Biochemist: The target is a phosphohydrolase from an unclassified Caudoviricetes phage, possibly just one domain. How does our starting antibody Fv sit on it?

Target sequence: MQRDFIETWSGVNLYMPDPDPESILIEDIAHALSKVCRFAGHVDRFYSVAEHSIHVSYAVPPEHALQALLHDATEAYLCDIPTPFKRMIPAYAELEDNLWAVIAEKYGVPFKLHETVKLADRMLLLSERDALKEHSKRQWPAEYENHRRWEGFYEMNLTQEQTARVFLLRFAKLASGE

Starting design: VH: EVQLVESGGGLIQPGGSLRLSCVVSGFNLSRATMSWIRQAPGKGLEWVSVIVDPIFILYADSVKGRFTISRDSSQNTLYLQMNSLRAEDTAVYYCARRYRRKFAWGQGTLVTVSS VL: DIQMTQSPSPLSASVGDRVTITCQASQDIEDALNWYQQKPGKAPKLLIHDASKLEAGVPSRFSGSGSGTDFTFTISSLQPEDIATYYCQQPLDQRITFGGGTKVEIK

The two are predicted to dock like this:
């Protein structure tokens, strides 16, 4: 792949396809994820990847919580592309994997997502859809009614800036091992 | 090109305080993952602390609450503030920069805690 | 924390001998293992990273192998300049840990 970059919020150039771990800053991740919308914006109100990530970190055992918080951190740089469309673009999946490998190593989490993180992510998806897509709920396949939701989900009703702050506080607590 | 130079070691009595410095060059300290690693005389290597970014800081259990890692990027200097020193803190203290899985090491500074 | 158990400690061998040092991790660390050489009064020198990859300028008599929990470091023909203490290190997480070291001496 040809080398190129994006300028991050802190003013650092992040180059792809081989990102420099020293160009990745948790404050940039929190800032950007709080402004990246879930569901490509096809929801009743704004809901960020940062808020989603905070919830997933609470929906897993504590030993997997940091990986859960960071599991969508690549979207701080690559945006949230719907999974069906991502499958049509193999080169994009490669960029995502390269970036995730660097983020995961920097923050000391496994590259391979633990099964509890995958499960929590799926359960959150359904809880979020229940809450945020009320206008289209009747059109969903009937089998979705039987899939597991996460009981701990609630909408935080924070500004984007407050959500970034909560993300950073959660990160600091998990990084310290408290 | 990467250089790390520790200083500030010396002889101190138990219960005393000492601040180690590590002056760096060849990389951006404010964005680097920086560690302190120590080695007691005749013993093995022991990790002490790491600062990954301003809010991701870890300490070994043996030093938690007594030691504080910090950095001043305007001075290109990493610090280790050591308080309530004990005889078992006697060691050569190395400053190290992590880049991916590799470490670049300074030459170390000796701290001796003895009455 | 991931515990690293290194053996033997110490080790005596003759010039020209094959020297083998082992390192065992308390959990799966994939290939995240470094090997260092340390001479008295000096900082550790990285010889091998990612379990088996030689650093530039390191003589080919040094090699490493293994993955998961069991790792091996080998000097194919011990030279007088190889007298040192050798350490394994896992850099998988930010709480890095070291083996206890193997002091290699000439008989």
């Amino acid at each position: 792949m040809q080398r190129d970059f994006i300028e991050t919020w802190s003013g650092v150039n992040l180059y792809m396809p081989d990102p420099d771990p020293e160009s990745i800053l948790i404050e940039d991740i929190a800032h950007a994820l709080s402004k990246v919308c879930r569901f490509a914006g096809h929801v009743d109100r704004f809901y960020s990847v940062a808020e989603h990530s905070i919830h997933v970190s609470y929906a897993v055992p504590p030993e997997h919580a940091l990986q859960a918080l960071l599991h969508d951190a690549t979207e701080a740089y690559l945006c949230d592309i719907p999974t069906p469309f991502k499958r049509m673009i193999p080169a994009y999946a490669e960029l995502e994997d390269n970036l995730w490998a660097v983020i995961a190593e920097k923050y000391g989490v496994p590259f391979k997502l633990h099964e509890t993180v995958k499960l929590a992510d799926r359960m959150l998806l359904l809880s979020e859809r229940d809450a945020l897509k009320e206008h289209s709920k009747r059109q969903w396949p009937a089998e979705y009614e039987n899939h597991r939701r996460w009981e701990g989900f609630y909408e935080m009703n924070l500004t984007q800036e407050q959500t970034a702050r909560v993300f950073l506080l959660r990160f600091a607590k998990l990084a310290s091992g408290e | 090109e990467v250089q790390l130079v520790e200083s500030g070691g010396g002889l101190i009595q138990p219960g005393g305080s000492l601040r180690l410095s590590c002056v760096v060059s060849g990389f951006n300290l404010s964005r680097a993952t920086m560690s302190w690693i120590r080695q007691a005389p005749g013993k093995g290597l022991e990790w002490v602390s790491v600062i990954v970014d301003p809010i991701f800081i870890l300490y070994a259990d043996s030093v938690k609450g007594r030691f504080t890692i910090s950095r001043d990027s305007s001075q290109n200097t990493l610090y280790l503030q050591m308080n309530s020193l004990r005889a078992e803190d006697t060691a050569v203290y190395y400053c190290a920069r992590r880049y991916r899985r590799k470490f670049a090491w300074g030459q170390g500074t000796l701290v001796t805690v003895s009455s | 924390d991931i515990q690293m158990t290194q053996s033997p400690s110490p080790l005596s061998a003759s010039v020209g001998d094959r020297v083998t040092i082992t390192c065992q991790a308390s959990q799966d660390i994939e290939d995240a293992l470094n090997w260092y050489q340390q001479k008295p009064g000096k900082a550790p020198k990285l010889l091998i990273h990612d379990a088996s990859k030689l650093e530039a300028g390191v003589p080919s008599r040094f090699s490493g192998s293994g993955s998961g929990t069991d790792f091996t470091f080998t000097i194919s023909s011990l030279q007088p300049e190889d007298i040192a203490t050798y350490y394994c290190q896992q850099p998988l997480d930010q709480r890095i840990t070291f083996g206890g070291g193997t002091k290699v001496e000439i008989k």

Structural biologist: Heavy-chain CDR2 lies against a hydrophobic patch around Ile26, Phe171 and Ala175, while CDR3 arginines pair with Asp18, Glu22 and Glu105. Numbering runs sequentially along each chain, with H: for heavy, L: for light and no prefix for the target. Every structure and effect here is a model's prediction, untested by experiment.

Biochemist: We begin with H:p.Phe56Met and H:p.Arg97Gly. What did those residues touch?

Structural biologist: H:Phe56 packed against Tyr107, Phe171 and Ala175; H:Arg97 formed a salt bridge with Glu22. The pair is strongly disfavored by the calculation. No reliable binding arrangement emerges, perhaps because ring packing and a charge pair disappear together.

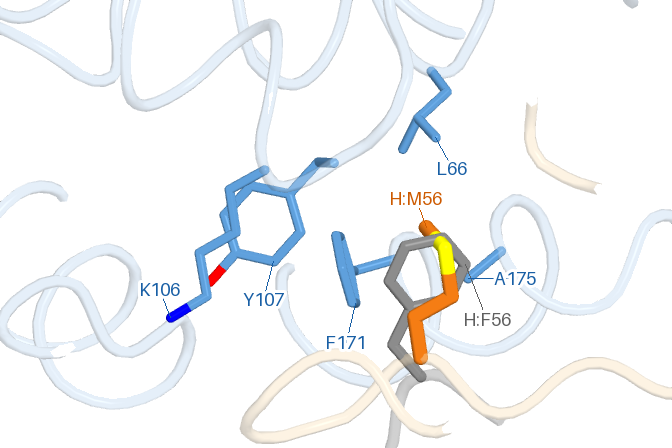
H:p.Phe56Met, laid onto the earlier pose near Tyr107, Phe171 and Ala175, with the old side chain gray, the new orange and target residues blue. Each close-up shows one of several predicted models, with close polar atoms joined by dashes; some don't hold up in repeat predictions, and the text doesn't count them.

Biochemist: What about H:p.Leu58Phe, H:p.Arg98Leu, H:p.Arg101Tyr and L:p.Asp93Arg?

Structural biologist: H:Leu58 rested on Ser176 and H:Arg101 paired with Glu105; H:Arg98 grazed Glu22 and Glu105, and L:Asp93 grazed Gly108. This variant underperforms badly in silico. Its placement is uncertain, but removing two arginines beside glutamates plausibly hurts.

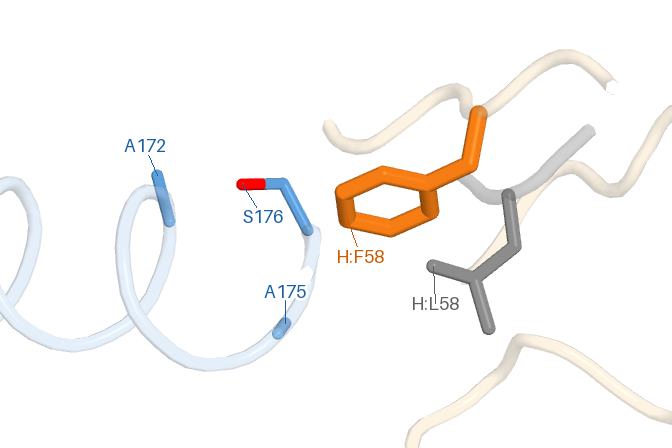
H:p.Leu58Phe near Ala172, Ala175 and Ser176.

Biochemist: And H:p.Arg31Asp with H:p.Phe56Leu?

Structural biologist: H:Arg31 touched Val12 and hydrogen-bonded to Ser23 and Glu22's backbone; H:Phe56 sat on the hydrophobic patch. By the model, binding is much less likely. The antibody finds no settled position, and aspartate may be repelled by Glu22.

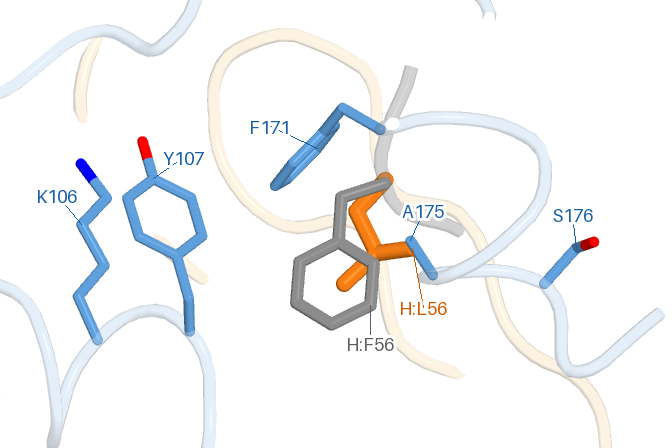
H:p.Phe56Leu, laid onto the earlier pose near Tyr107, Phe171 and Ala175.

Biochemist: Next come H:p.Ala32Ile and H:p.Arg100Ser.

Structural biologist: H:Ala32 brushed Glu22, while H:Arg100 paired with Asp18, bonded to Pro19's backbone and leaned on Pro21. The calculation heavily disfavors the result, leaving no dependable complex. Serine probably lacks the reach and charge to replace arginine.

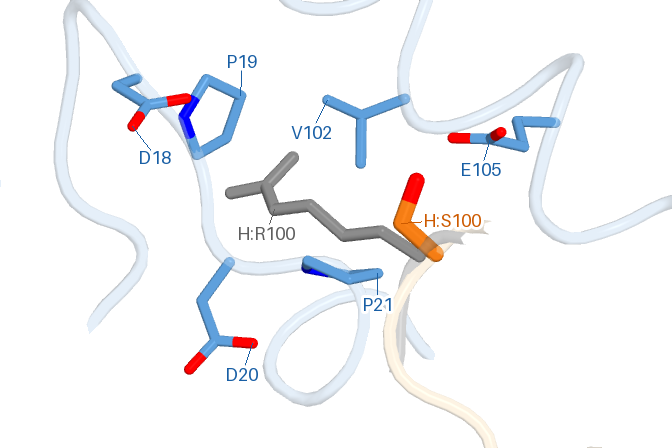
H:p.Arg100Ser, laid onto the earlier pose near Asp18, Pro19 and Pro21.

Biochemist: Does H:p.Phe56Leu fare differently with H:p.Arg98His?

Structural biologist: These replace the ring against Phe171 and an arginine skimming Glu22 and Glu105. The design again underperforms severely in silico, with no clear docking. Leucine is a suspect, but it never appears alone.

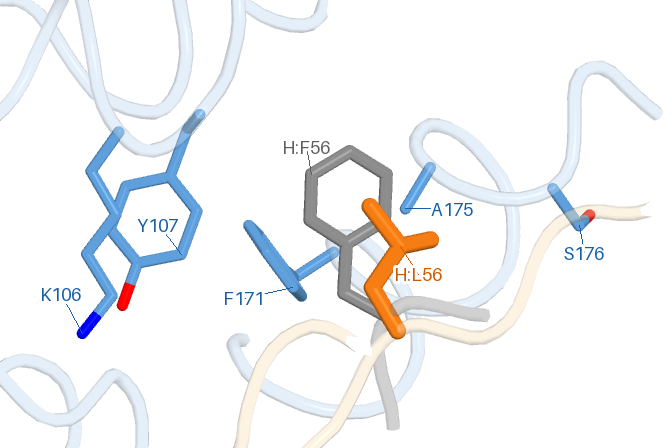
H:p.Phe56Leu, laid onto the earlier pose beside Tyr107, Phe171 and Ala175.

Biochemist: How about H:p.Pro54Lys and H:p.Leu58Ile?

Structural biologist: H:Pro54 had no lasting contact, and H:Leu58 touched Ser176. The calculation favors this pair, making it the best design so far. H:Lys54 forms a salt bridge with Glu27, while H:Ile58 only skims Ala175. The new charge pair may explain the gain.

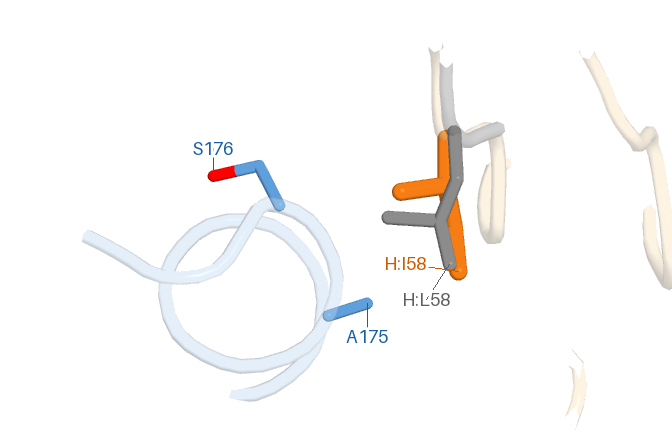
H:p.Leu58Ile beside Ala175 and Ser176.

Biochemist: On that background, what do H:p.Arg31Thr, H:p.Ile55Tyr, H:p.Phe56Ile and H:p.Tyr99His do?

Structural biologist: H:Arg31 contacted Val12 and Glu22; H:Ile55 covered Ile26, Phe171 and Ala172; H:Phe56 met Tyr107, Phe171 and Ala175; H:Tyr99 lay along Asp20, Pro21 and Glu22. The combination outperforms its parent in silico, and all four carry forward.

H:Tyr55 additionally reaches Leu168, and H:Ile56 keeps phenylalanine's partners, so that position needn't be aromatic. H:Thr31 and H:His99 preserve hydrogen bonds to Glu22's backbone and Asp20, respectively. Elsewhere, H:Arg100 gains Val102 and Glu105, and L:Glu30 meets Pro110. Broader hydrophobic coverage may help, though no mutation earns individual credit.

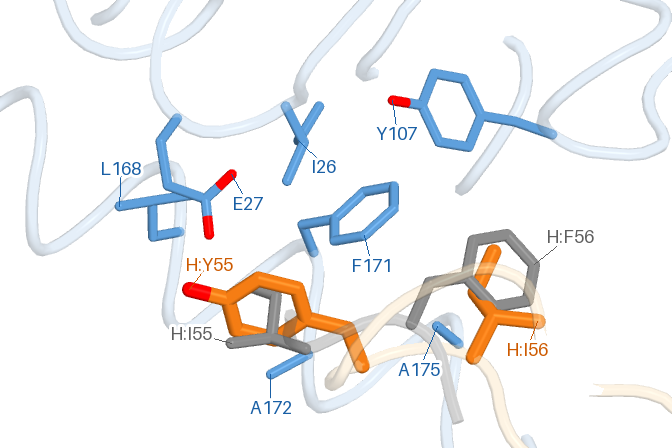
H:p.Ile55Tyr and H:p.Phe56Ile among Ile26, Tyr107, Leu168, Phe171 and Ala175.

Biochemist: Then H:p.Asp53Met, H:p.Arg97Asn, H:p.Arg100His and L:p.Asp93Asn?

Structural biologist: Both aspartates made only glancing contacts, whereas H:Arg97 paired with Glu22, and H:Arg100 with Asp18 and Glu105. This version is far less likely to bind, by the model. No trustworthy arrangement appears, plausibly because those salt bridges are given up.

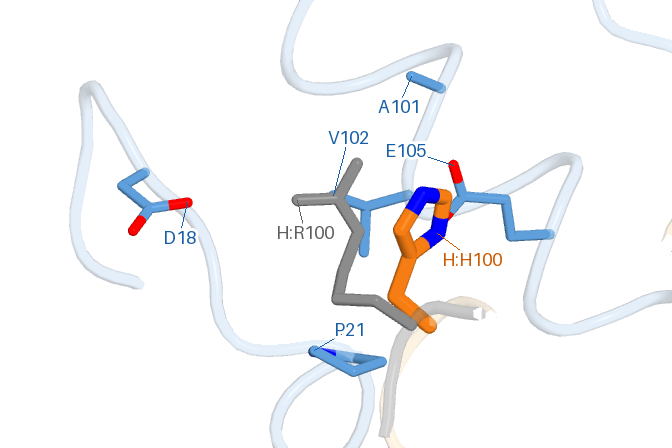
H:p.Arg100His, laid onto the earlier pose near Asp18, Pro21 and Glu105.

Biochemist: What happens with the reversion H:p.Ile58Leu, plus L:p.Pro91Val?

Structural biologist: H:Ile58 grazed Ala175, and L:Pro91 had no regular partner. The pair is favored by the calculation and becomes the best design so far. H:Leu58 regains Ser176, and H:His99 now touches Glu22. Leucine may fit better, although L:Val91, still without contacts, could act through loop shape.

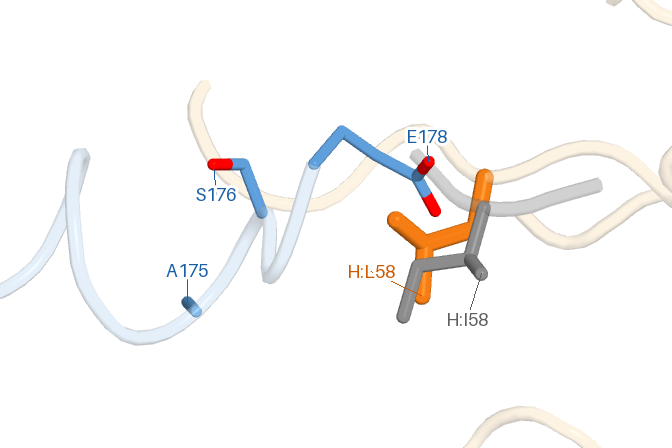
H:p.Ile58Leu beside Ala175 and Ser176.

Biochemist: Now L:p.Glu30Ser and L:p.Arg95Pro?

Structural biologist: L:Glu30 lay against Pro110 and Phe111, hydrogen-bonding to the backbone of Phe111 and Lys112; L:Arg95 had no persistent contact. In silico, the variant underperforms by a wide margin. Neither replacement engages the target, and H:Arg100 loses Val102 and Glu105. Serine is probably too short to reach that backbone.

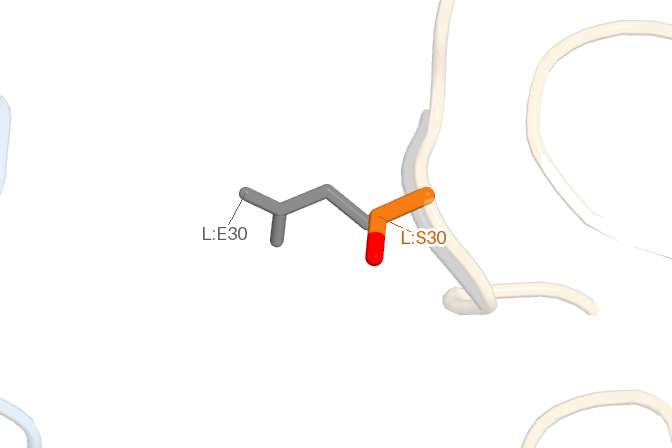
L:p.Glu30Ser, with the old binder laid onto the new pose and no target residue close enough to draw.

Biochemist: What of H:p.Phe27His, H:p.Asn28Gly, H:p.Ala32His and H:p.Tyr55Thr?

Structural biologist: The first two residues brushed Glu22, H:Ala32 packed against it, and H:Tyr55 spanned Ile26, Glu27, Leu168, Phe171 and Ala172. The calculation disfavors this set. H:His32 hydrogen-bonds to Glu22, but H:Arg97 loses its salt bridge there, H:His99 releases Asp20, and H:Thr55 scarcely reaches the patch. Those losses apparently outweigh the new bond.

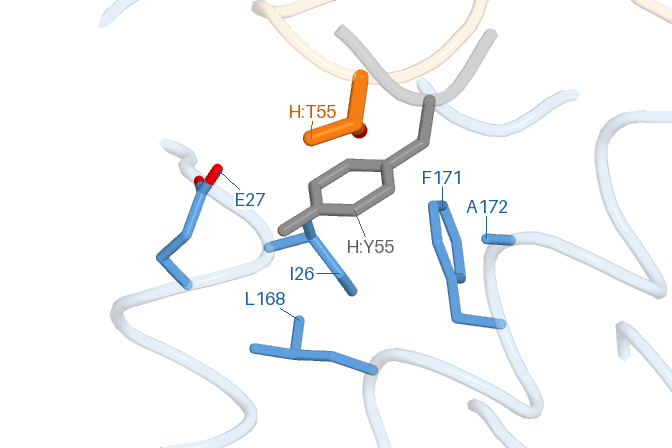
H:p.Tyr55Thr near Ile26, Leu168, Phe171 and Ala172.

Biochemist: And H:p.Thr33Val with L:p.Leu92Tyr?

Structural biologist: H:Thr33 skimmed Glu22, and L:Leu92 rested on Pro110. By the model, this design is less likely to bind. H:Val33 picks up Lys106, but L:Tyr92 has no stable contact, and L:Glu30 loses Pro110 and Phe111. The bulkier ring may unseat the light chain.

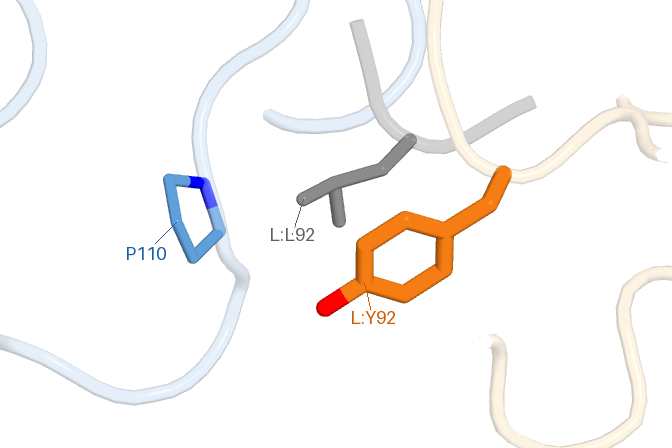
L:p.Leu92Tyr near Pro110.

Biochemist: How do L:p.Glu30Val and L:p.Leu92Pro fare?

Structural biologist: Both original residues touched Pro110, and glutamate also held the adjoining backbone. The pair is sharply disfavored by the calculation. Neither replacement maintains contact, so the light chain seems to lose its hold on this loop.

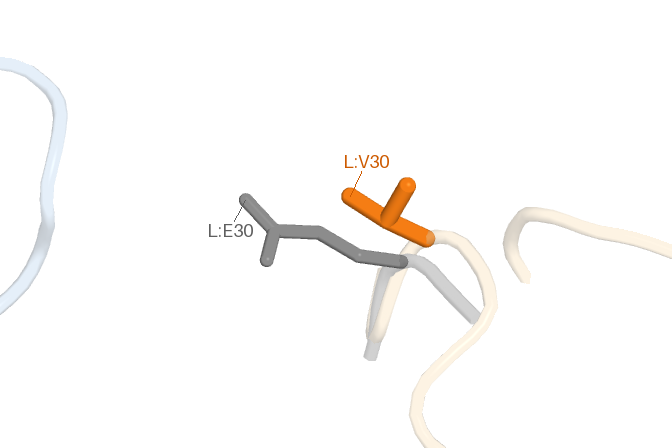
L:p.Glu30Val, with the old binder laid onto the new pose and no target residue near enough to show.

Biochemist: What about H:p.Phe27Ile and H:p.His99Pro?

Structural biologist: H:Phe27 grazed Glu22; H:His99 bonded to Asp20 and touched Pro21 and Glu22. This underperforms the best design so far in silico. H:Ile27 still grazes Glu22, but H:Pro99 retains only Pro21. Proline cannot donate a hydrogen bond, which probably matters beside Asp20.

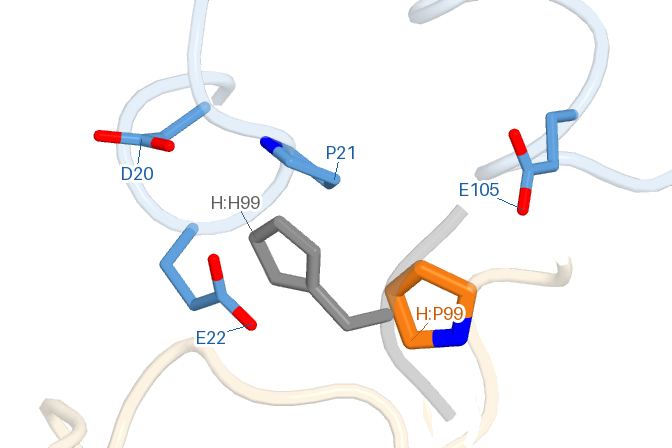
H:p.His99Pro near Asp20, Pro21 and Glu22.

Biochemist: Next are H:p.Val52Thr, H:p.Tyr55Arg, H:p.Arg98Lys and L:p.Glu30Tyr.

Structural biologist: H:Val52 touched Lys106, H:Tyr55 covered the hydrophobic patch, H:Arg98 skimmed two glutamates, and L:Glu30 held the Pro110 loop. Binding becomes far less likely, by the model, and no convincing complex forms. Charge on a nonpolar surface could be costly, as could losing glutamate's hydrogen bonds.

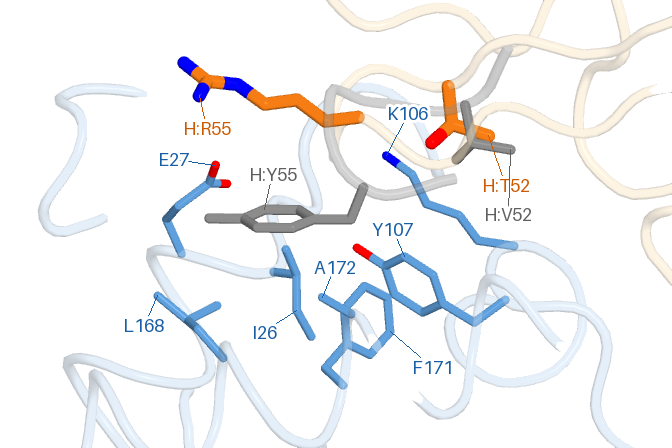
H:p.Tyr55Arg and H:p.Val52Thr, laid onto the earlier pose near Ile26, Lys106 and Phe171.

Biochemist: And H:p.Thr31Arg with L:p.Glu30Met?

Structural biologist: H:Thr31 bonded to Glu22's backbone, and L:Glu30 to that of Phe111 and Lys112. The calculation disfavors the pair. H:Arg31 keeps its bond and adds Val12 and Leu25, but L:Met30 makes no lasting contact and H:Arg100 loses Glu105. Methionine has length without a carboxylate, suggesting that reach alone is insufficient.

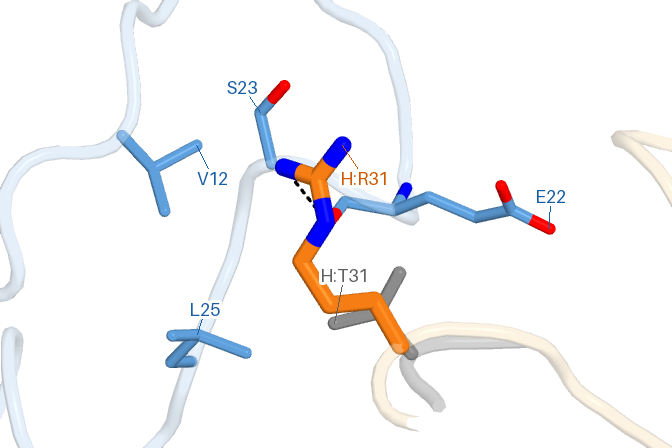
H:p.Thr31Arg near Val12, Glu22 and Leu25.

Biochemist: Which design comes out best overall?

Structural biologist: The one from round nine: VH: EVQLVESGGGLIQPGGSLRLSCVVSGFNLSTATMSWIRQAPGKGLEWVSVIVDKYIILYADSVKGRFTISRDSSQNTLYLQMNSLRAEDTAVYYCARRHRRKFAWGQGTLVTVSS VL: DIQMTQSPSPLSASVGDRVTITCQASQDIEDALNWYQQKPGKAPKLLIHDASKLEAGVPSRFSGSGSGTDFTFTISSLQPEDIATYYCQQVLDQRITFGGGTKVEIK

It carries H:p.Arg31Thr, H:p.Pro54Lys, H:p.Ile55Tyr, H:p.Phe56Ile, H:p.Tyr99His and L:p.Pro91Val. It far outperforms the start in silico, with a well-defined predicted interface, although the H:Lys54 salt bridge is no longer among its steady contacts.

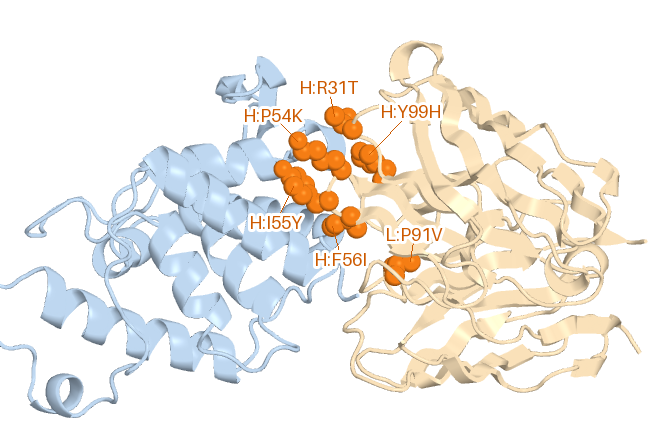
The final complex, with the target pale blue, the binder pale orange and side chains differing from the start as orange spheres.

Biochemist: So what does this target want?

Structural biologist: The predictions favor broad hydrophobic coverage around Phe171, with tyrosine at H:55, isoleucine at H:56 and leucine at H:58 on Ser176. Around Asp20, Glu22 and Glu105, they favor arginines at H:97, H:100 and H:101, and hydrogen-bond donors at H:31 and H:99. The Pro110 loop suits leucine at L:92 and glutamate at L:30, where every replacement accompanies a poorer result.

Because mutations always come in groups, these preferences are inferences. They argue against stripping those arginines, placing aspartate beside Glu22, putting a small polar or charged residue at H:55, or sacrificing the hydrogen bonds to Asp20 and the Phe111–Lys112 backbone.